The target is a UPF0033 domain-containing protein from Eubacteriales.

Target sequence: MTKIIDCKGLKCPQPVINTKKYFDSIEKGQATTIVDNEVAKNNIIKLAEKNGFKSEVEENDSLYYITMTKEHCVACETILSNEKKLVMVISKNVLGGGDDKLGTALMKSYLYALSESDSLPSHLLFLNGGVKLTIEDSECLESIQSLKNKGVTILSCGTCLDFYGIKSKLKVGEITNMYTIVEEMTSADNTIFI

Starting nanobody, numbered sequentially along the chain: EVQLVESGGGLVQAGGSLRLFCAASGFTFDINHDAWLRQAPGKRREWVADISAFGHTDYADSVKDRFTISRDNAKNTVSLQMNSLKPEDTAIYFCARFTALDYPDDPTGVEAWKYWGQGTQVTVSS

Modelled complex:
């Protein structure tokens, strides 16, 4: 008998939390999580992949039904359920010191490769020149949006957006402040600063 | 301890001018966003004008082209020059501030402003 986990109308991260809570309470079995938006669907699929669950997705009447099966696998991934918090800080719109044209191309390449990676940060924080990557017409926008769709929290420094006069152009992610930036960086298990 | 103190309010004839001052103390003036808001009798507090830490200004439509916000970092003051005053401008005027440390999620609302003065009364008569 398949358990139904109704997450219609719930916001990130609640559908993932509810789904994980149920599967943590059983050794094996099947459940269907119901969500009403594509971001939540993608996050549930990501949860299933991370924990070694088989998953099947059905779309009906603008709802997503994600059926997951937990097998008898002791999945070493589940042993790592005390999630390591990785925070990445993007402090410039170029990657590395040296030639800026090369650095611009490297940053674009880096964010694309990151968006395709199996290992993602929990947070991607943009500050100073890095906030130029989260605005309209940024060449990195598709990669950053892909990261957001995969459950990465995208935050841009509000003071920095104001300095450059581009706050109204913010296209992906939310505005943050220095207290939040400090809190996320100091509470992380690892922080990568580029 | 941080403090904002308004001054320069008073009674003025319609069509006249008045300049408000806000003295800031205990803050670092490097990255401060300042505003003037007002509250007319029986009404909600409303945003009037703001000036970013970097000098960008914005104004409510009702005061645009009549009011000018400015900041003097050397004197630690924010001012509001009010010209062509109308009876509708009668209100208690408040100086307000937030900093880079507590930059709000939504800077357009009254709740965005973290520090407040006690206010100064402006009364415009016919």

Every structure here is computed, and every effect on binding is a call based on how a prediction judged the interface, with nothing measured.

If H33Y and A100P are introduced into the binder, binding is predicted to improve. In CDR1, H33 only grazes target D162, whereas the longer tyrosine lies against it and forms a hydrogen bond. In CDR3, proline keeps the alanine's contact with target T159 and its backbone hydrogen bond to target M178, and may stiffen the loop. Binder I31 also comes to rest on target T159, and binder Y103 on target K167. Either edit could be responsible, and both go forward as the parent, the best design so far.

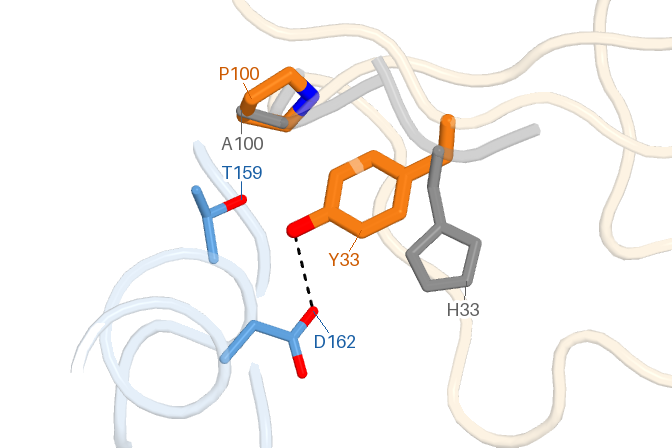
H33Y and A100P near target T159 and D162, with old side chains gray, new ones orange and target residues blue. Here and below, any dashes link polar atoms that lie close in one sampled model; the text follows the consensus of the predictions, so the two can differ.

The L101Y, Y103L candidate is predicted to lose much of the parent's affinity. In the parent's CDR3, L101 lies against target M178 and Y179 and pairs its backbone with that of Y179. Binder Y103 spans target G158, T159, D162, K167, I175 and N177, hydrogen bonding to D162 and K167. The candidate cannot be placed reliably on the target. Leucine's inability to make those side-chain bonds is a plausible cause, though the bulkier ring at 101 may contribute.

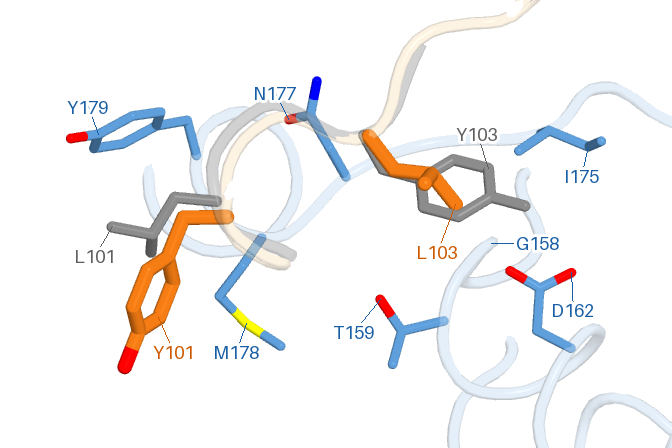
L101Y and Y103L laid onto the parent's pose, with target G158, T159, D162, I175, M178 and Y179.

Predicted affinity following F54M and D102L turns out far lower. The parent's F54, in CDR2, covers T159, D162 and F163 on a target helix, while its D102 only brushes target N177 and Y179. No dependable pose emerges, but a flexible methionine may substitute poorly for a flat ring on that helix.

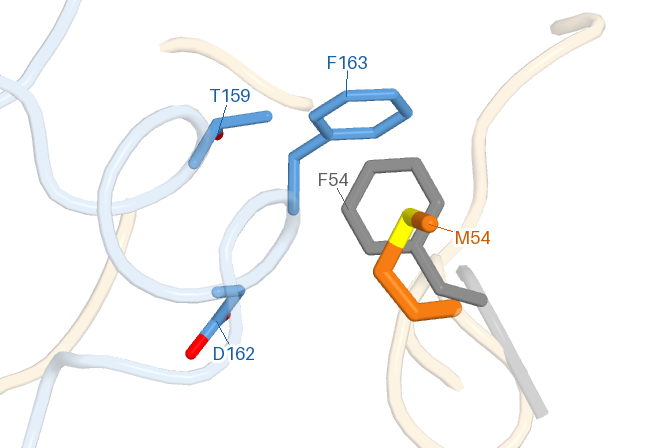
F54M laid onto the parent's pose, with target T159, D162 and F163.

The computed affinity conferred by Y33H and Y103V trails the parent's by a wide margin. Both binder tyrosines hydrogen bond to target D162, so this candidate removes two partners of one carboxylate. Its placement is uncertain, but valine is presumably too short to cover the surface under Y103.

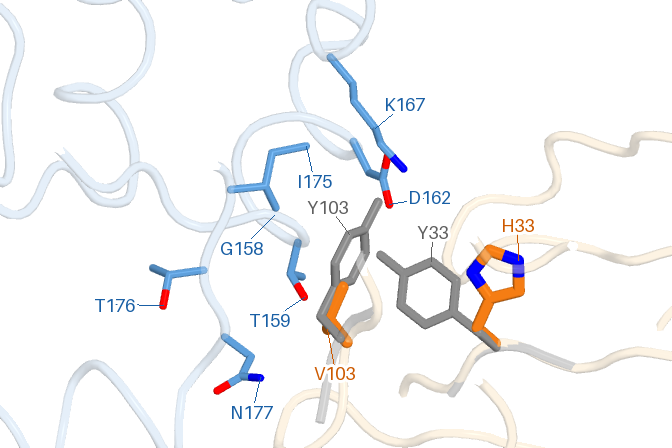
Y33H and Y103V on the parent's pose, with target G158, T159, D162, K167, I175 and N177.

Should the binder carry D102P and D105G, its affinity is expected to fall sharply. Both CDR3 aspartates make only glancing contacts, D102 with target N177 and Y179, and D105 with target K167 and I175. Those contacts do not explain the loss, and the candidate finds no convincing pose. A restrictive proline and a flexible glycine on either side of Y103 may disturb the loop that presents it.

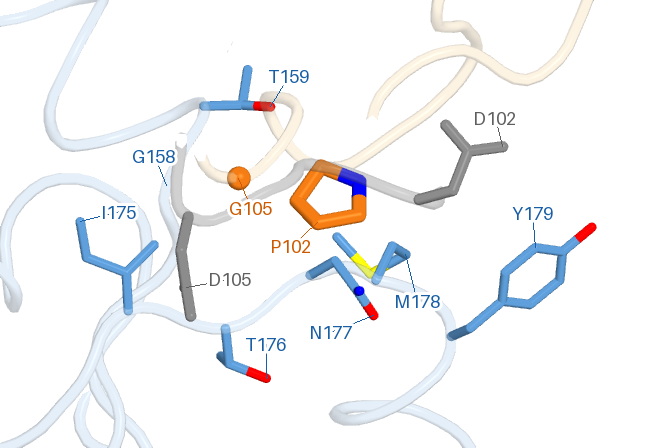
D102P and D105G on the parent's pose, with target G158, T159 and I175 through Y179.

If I31T and Y103L are introduced, modelled binding weakens greatly. Threonine offers less nonpolar surface than the isoleucine that meets target T159, and leucine again removes the ring and hydroxyl at 103. There is no trustworthy pose to inspect, although the repeated losses cast suspicion on replacing Y103.

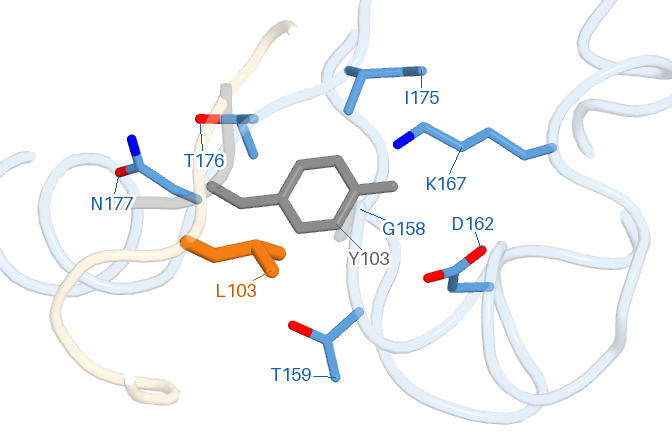
Y103L among target G158, T159, D162, K167, I175 and N177.

The F54M, L101I candidate is expected to lose a great deal of affinity. Besides giving up the CDR2 ring, it puts a side-chain branch next to the backbone that bonds to target Y179. Either change could spoil the fit, and the pose is too uncertain to tell them apart.

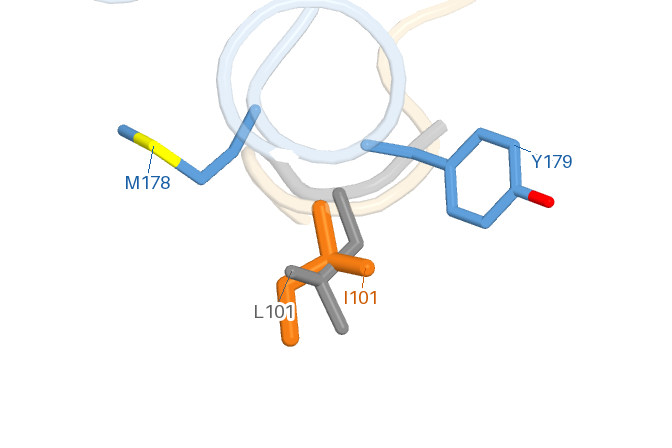
L101I beside target M178 and Y179.

Computed affinity following I31L and Y103Q turns out much lower. Glutamine keeps contact with target G158 and hydrogen bonds to T159, D162 and, through its backbone, N177. Yet most of the tyrosine's broad packing is gone, along with the bond to target K167, and binder L31 only skims T159. Extra hydrogen bonds apparently do not repay the lost surface.

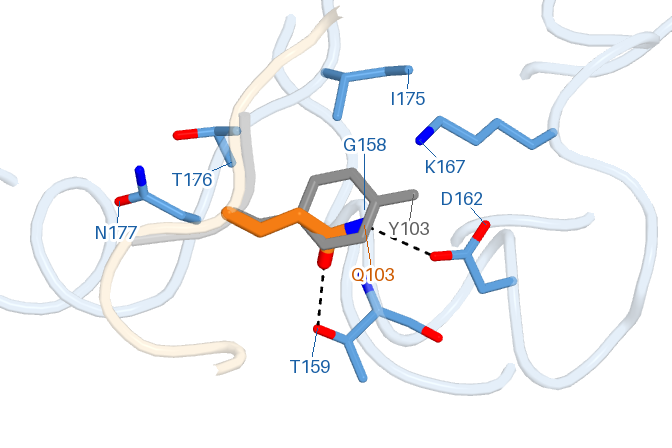
Y103Q among target G158, T159, D162, K167, I175 and N177.

The predicted affinity conferred by F54Q and P100Q trails that of the parent. Binder Q54 still meets target F163 but no longer covers T159 or D162. Binder Q100 scarcely reaches target T159 and M178 and loses the backbone hydrogen bond, while Y103 slips off target N177. Both edits strip nonpolar contact from T159, which may account for the drop.

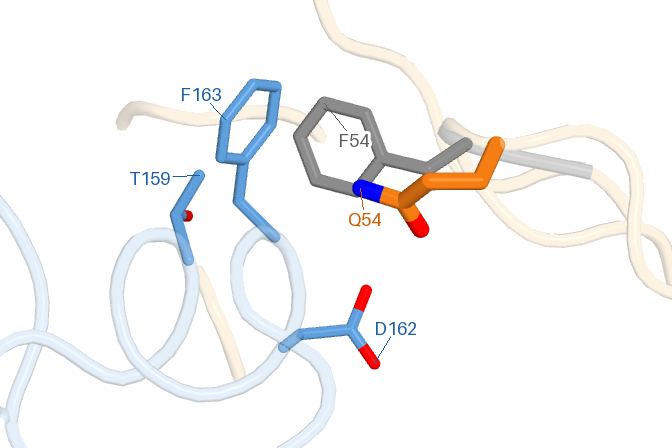
F54Q beside target T159, D162 and F163.

Should the binder carry Y33F and D105Q, its affinity is predicted to rise greatly. Phenylalanine gives up the hydrogen bond to target D162 but lies against both D162 and T159. In CDR2, S52 now bonds to D162, and H56 rests on that residue and bonds to its backbone, so removing the hydroxyl may admit other partners. Meanwhile Q105, longer than aspartate, settles against I175 on a target strand and hydrogen bonds to its backbone. With both edits, this candidate becomes the parent.

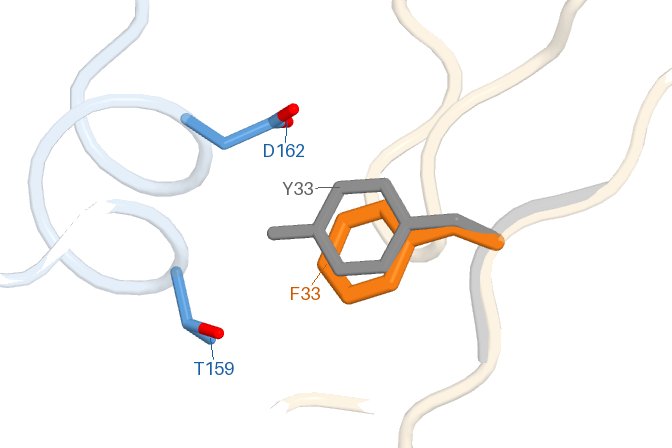
Y33F beside target T159 and D162, with the earlier binder laid onto the new pose.

If F33Y and D102E are introduced into this parent, binding is predicted to weaken greatly. Glutamate meets target Y179 as the parent's aspartate does. The restored tyrosine bonds to target D162 again, but binder S52 loses its bond there and H56 lifts off target D162 and G165. This fits the idea that the hydroxyl competes with CDR2, although the glutamate cannot be cleared.

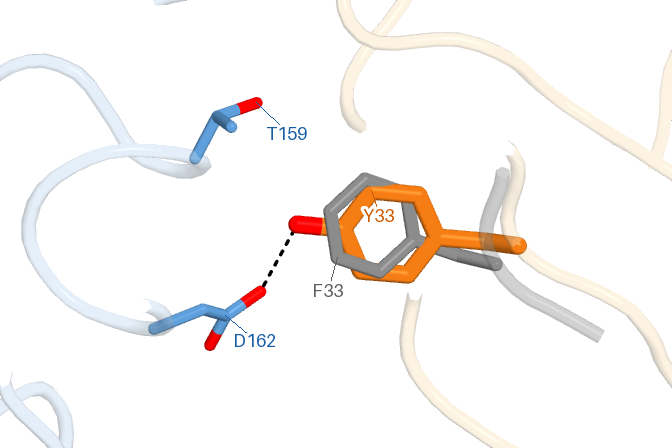
F33Y beside target T159 and D162.

The P100A, D102N candidate is predicted to lose affinity. Alanine keeps the proline's contacts, so any cost there may lie in loop flexibility. Binder N102 makes only faint contact with target N177 and Y179, and H56 leaves target G165. These small shifts single out neither edit.

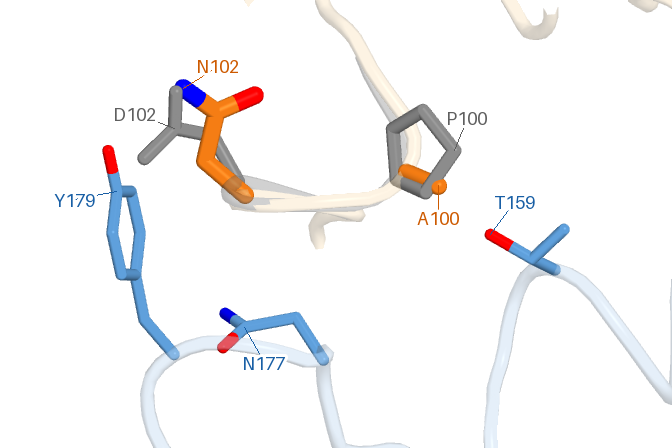
P100A and D102N near target T159, N177 and Y179.

Modelled affinity following F54M and Q105M turns out far lower. Binder M54 retains only target F163, and M105 loses the bond to target I175, merely brushing it and E174. Binder I31 also leaves target T159, and H56 lets go of D162. The grip on the helix loosens broadly, suggesting that the F54 ring helps seat its neighbors.

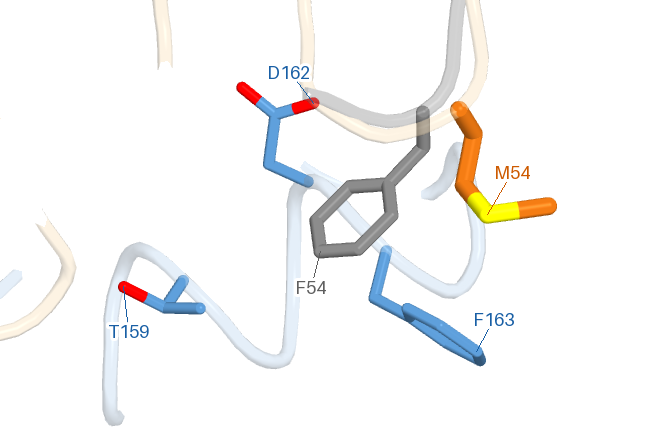
F54M beside target T159, D162 and F163.

The expected affinity conferred by Y103K and P107F falls far short of the parent's. Lysine replaces the ring with a positive charge that could suit target D162 but would sit near target K167. Phenylalanine adds bulk in CDR3 where P107 hardly reaches K167. Without a reliable pose, both explanations remain conjecture.

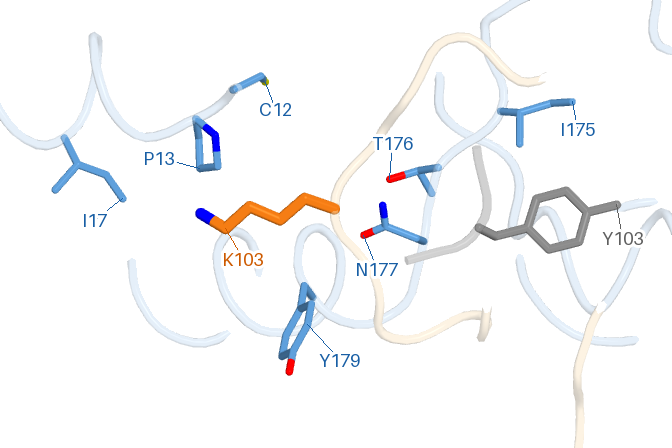
Y103K on the parent's pose, with target C12, P13, I17, I175, N177 and Y179.

Should the binder carry H56G and Q105S, its predicted affinity holds about steady. Glycine loses the histidine's contacts with target D162 and G165, and serine only grazes target I175. Binder D102 and Y103 also loosen from target Y179 and N177, respectively. These contacts seem dispensable, or something unseen compensates, which hints that Y33F mattered more than D105Q earlier. The parent stays.

The best design overall carries H33F, A100P and D105Q relative to the start. It is predicted to bind far better than the starting nanobody, with moderate confidence in the modelled interface.

Final sequence: EVQLVESGGGLVQAGGSLRLFCAASGFTFDINFDAWLRQAPGKRREWVADISAFGHTDYADSVKDRFTISRDNAKNTVSLQMNSLKPEDTAIYFCARFTPLDYPQDPTGVEAWKYWGQGTQVTVSS

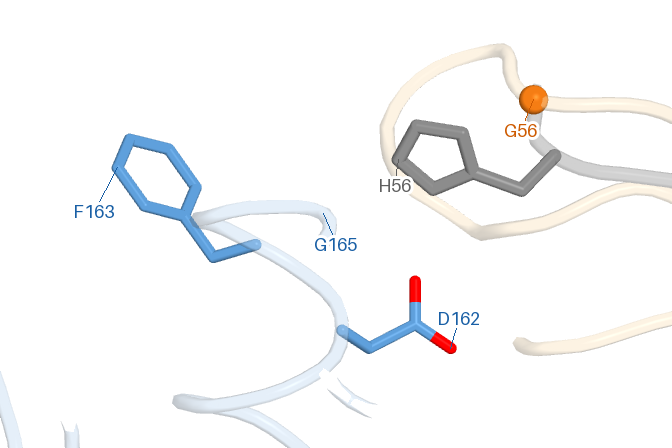
H56G beside target D162, F163 and G165.



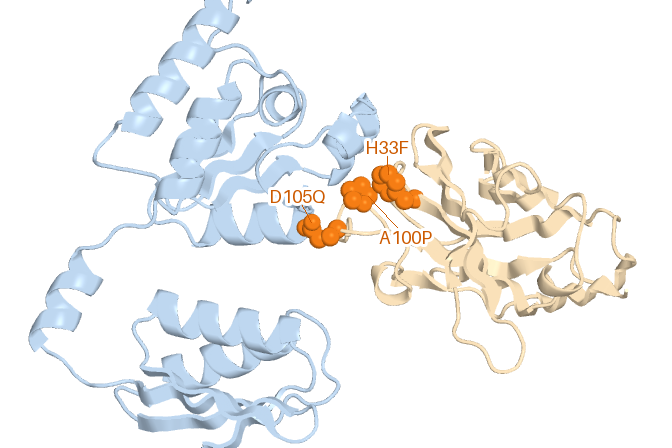
The whole final complex, with the target pale blue, the binder pale orange and side chains that differ from the start as orange spheres.

The predictions favor a binder that covers the target helix around T159, D162 and F163 with aromatic rings: phenylalanine at 33 and 54, and a tyrosine at 103 that also hydrogen bonds to target D162 and K167. Isoleucine at 31 and proline at 100 add nonpolar contact with target T159, while serine at 52 gives D162 a small polar partner. Binder P100 and L101 pair their backbones with target M178 and Y179, with the leucine lying against both and an aspartate at 102 alongside. Positions 56 and 105 appear to tolerate smaller residues.

Since the edits come in pairs, blame for any one is an inference. Still, the predictions disfavor nonaromatic residues at 54 or 103, a hydroxyl on the ring at 33, and proline and glycine together at 102 and 105. Here they tend to reward well-seated rings more than added hydrogen bonds.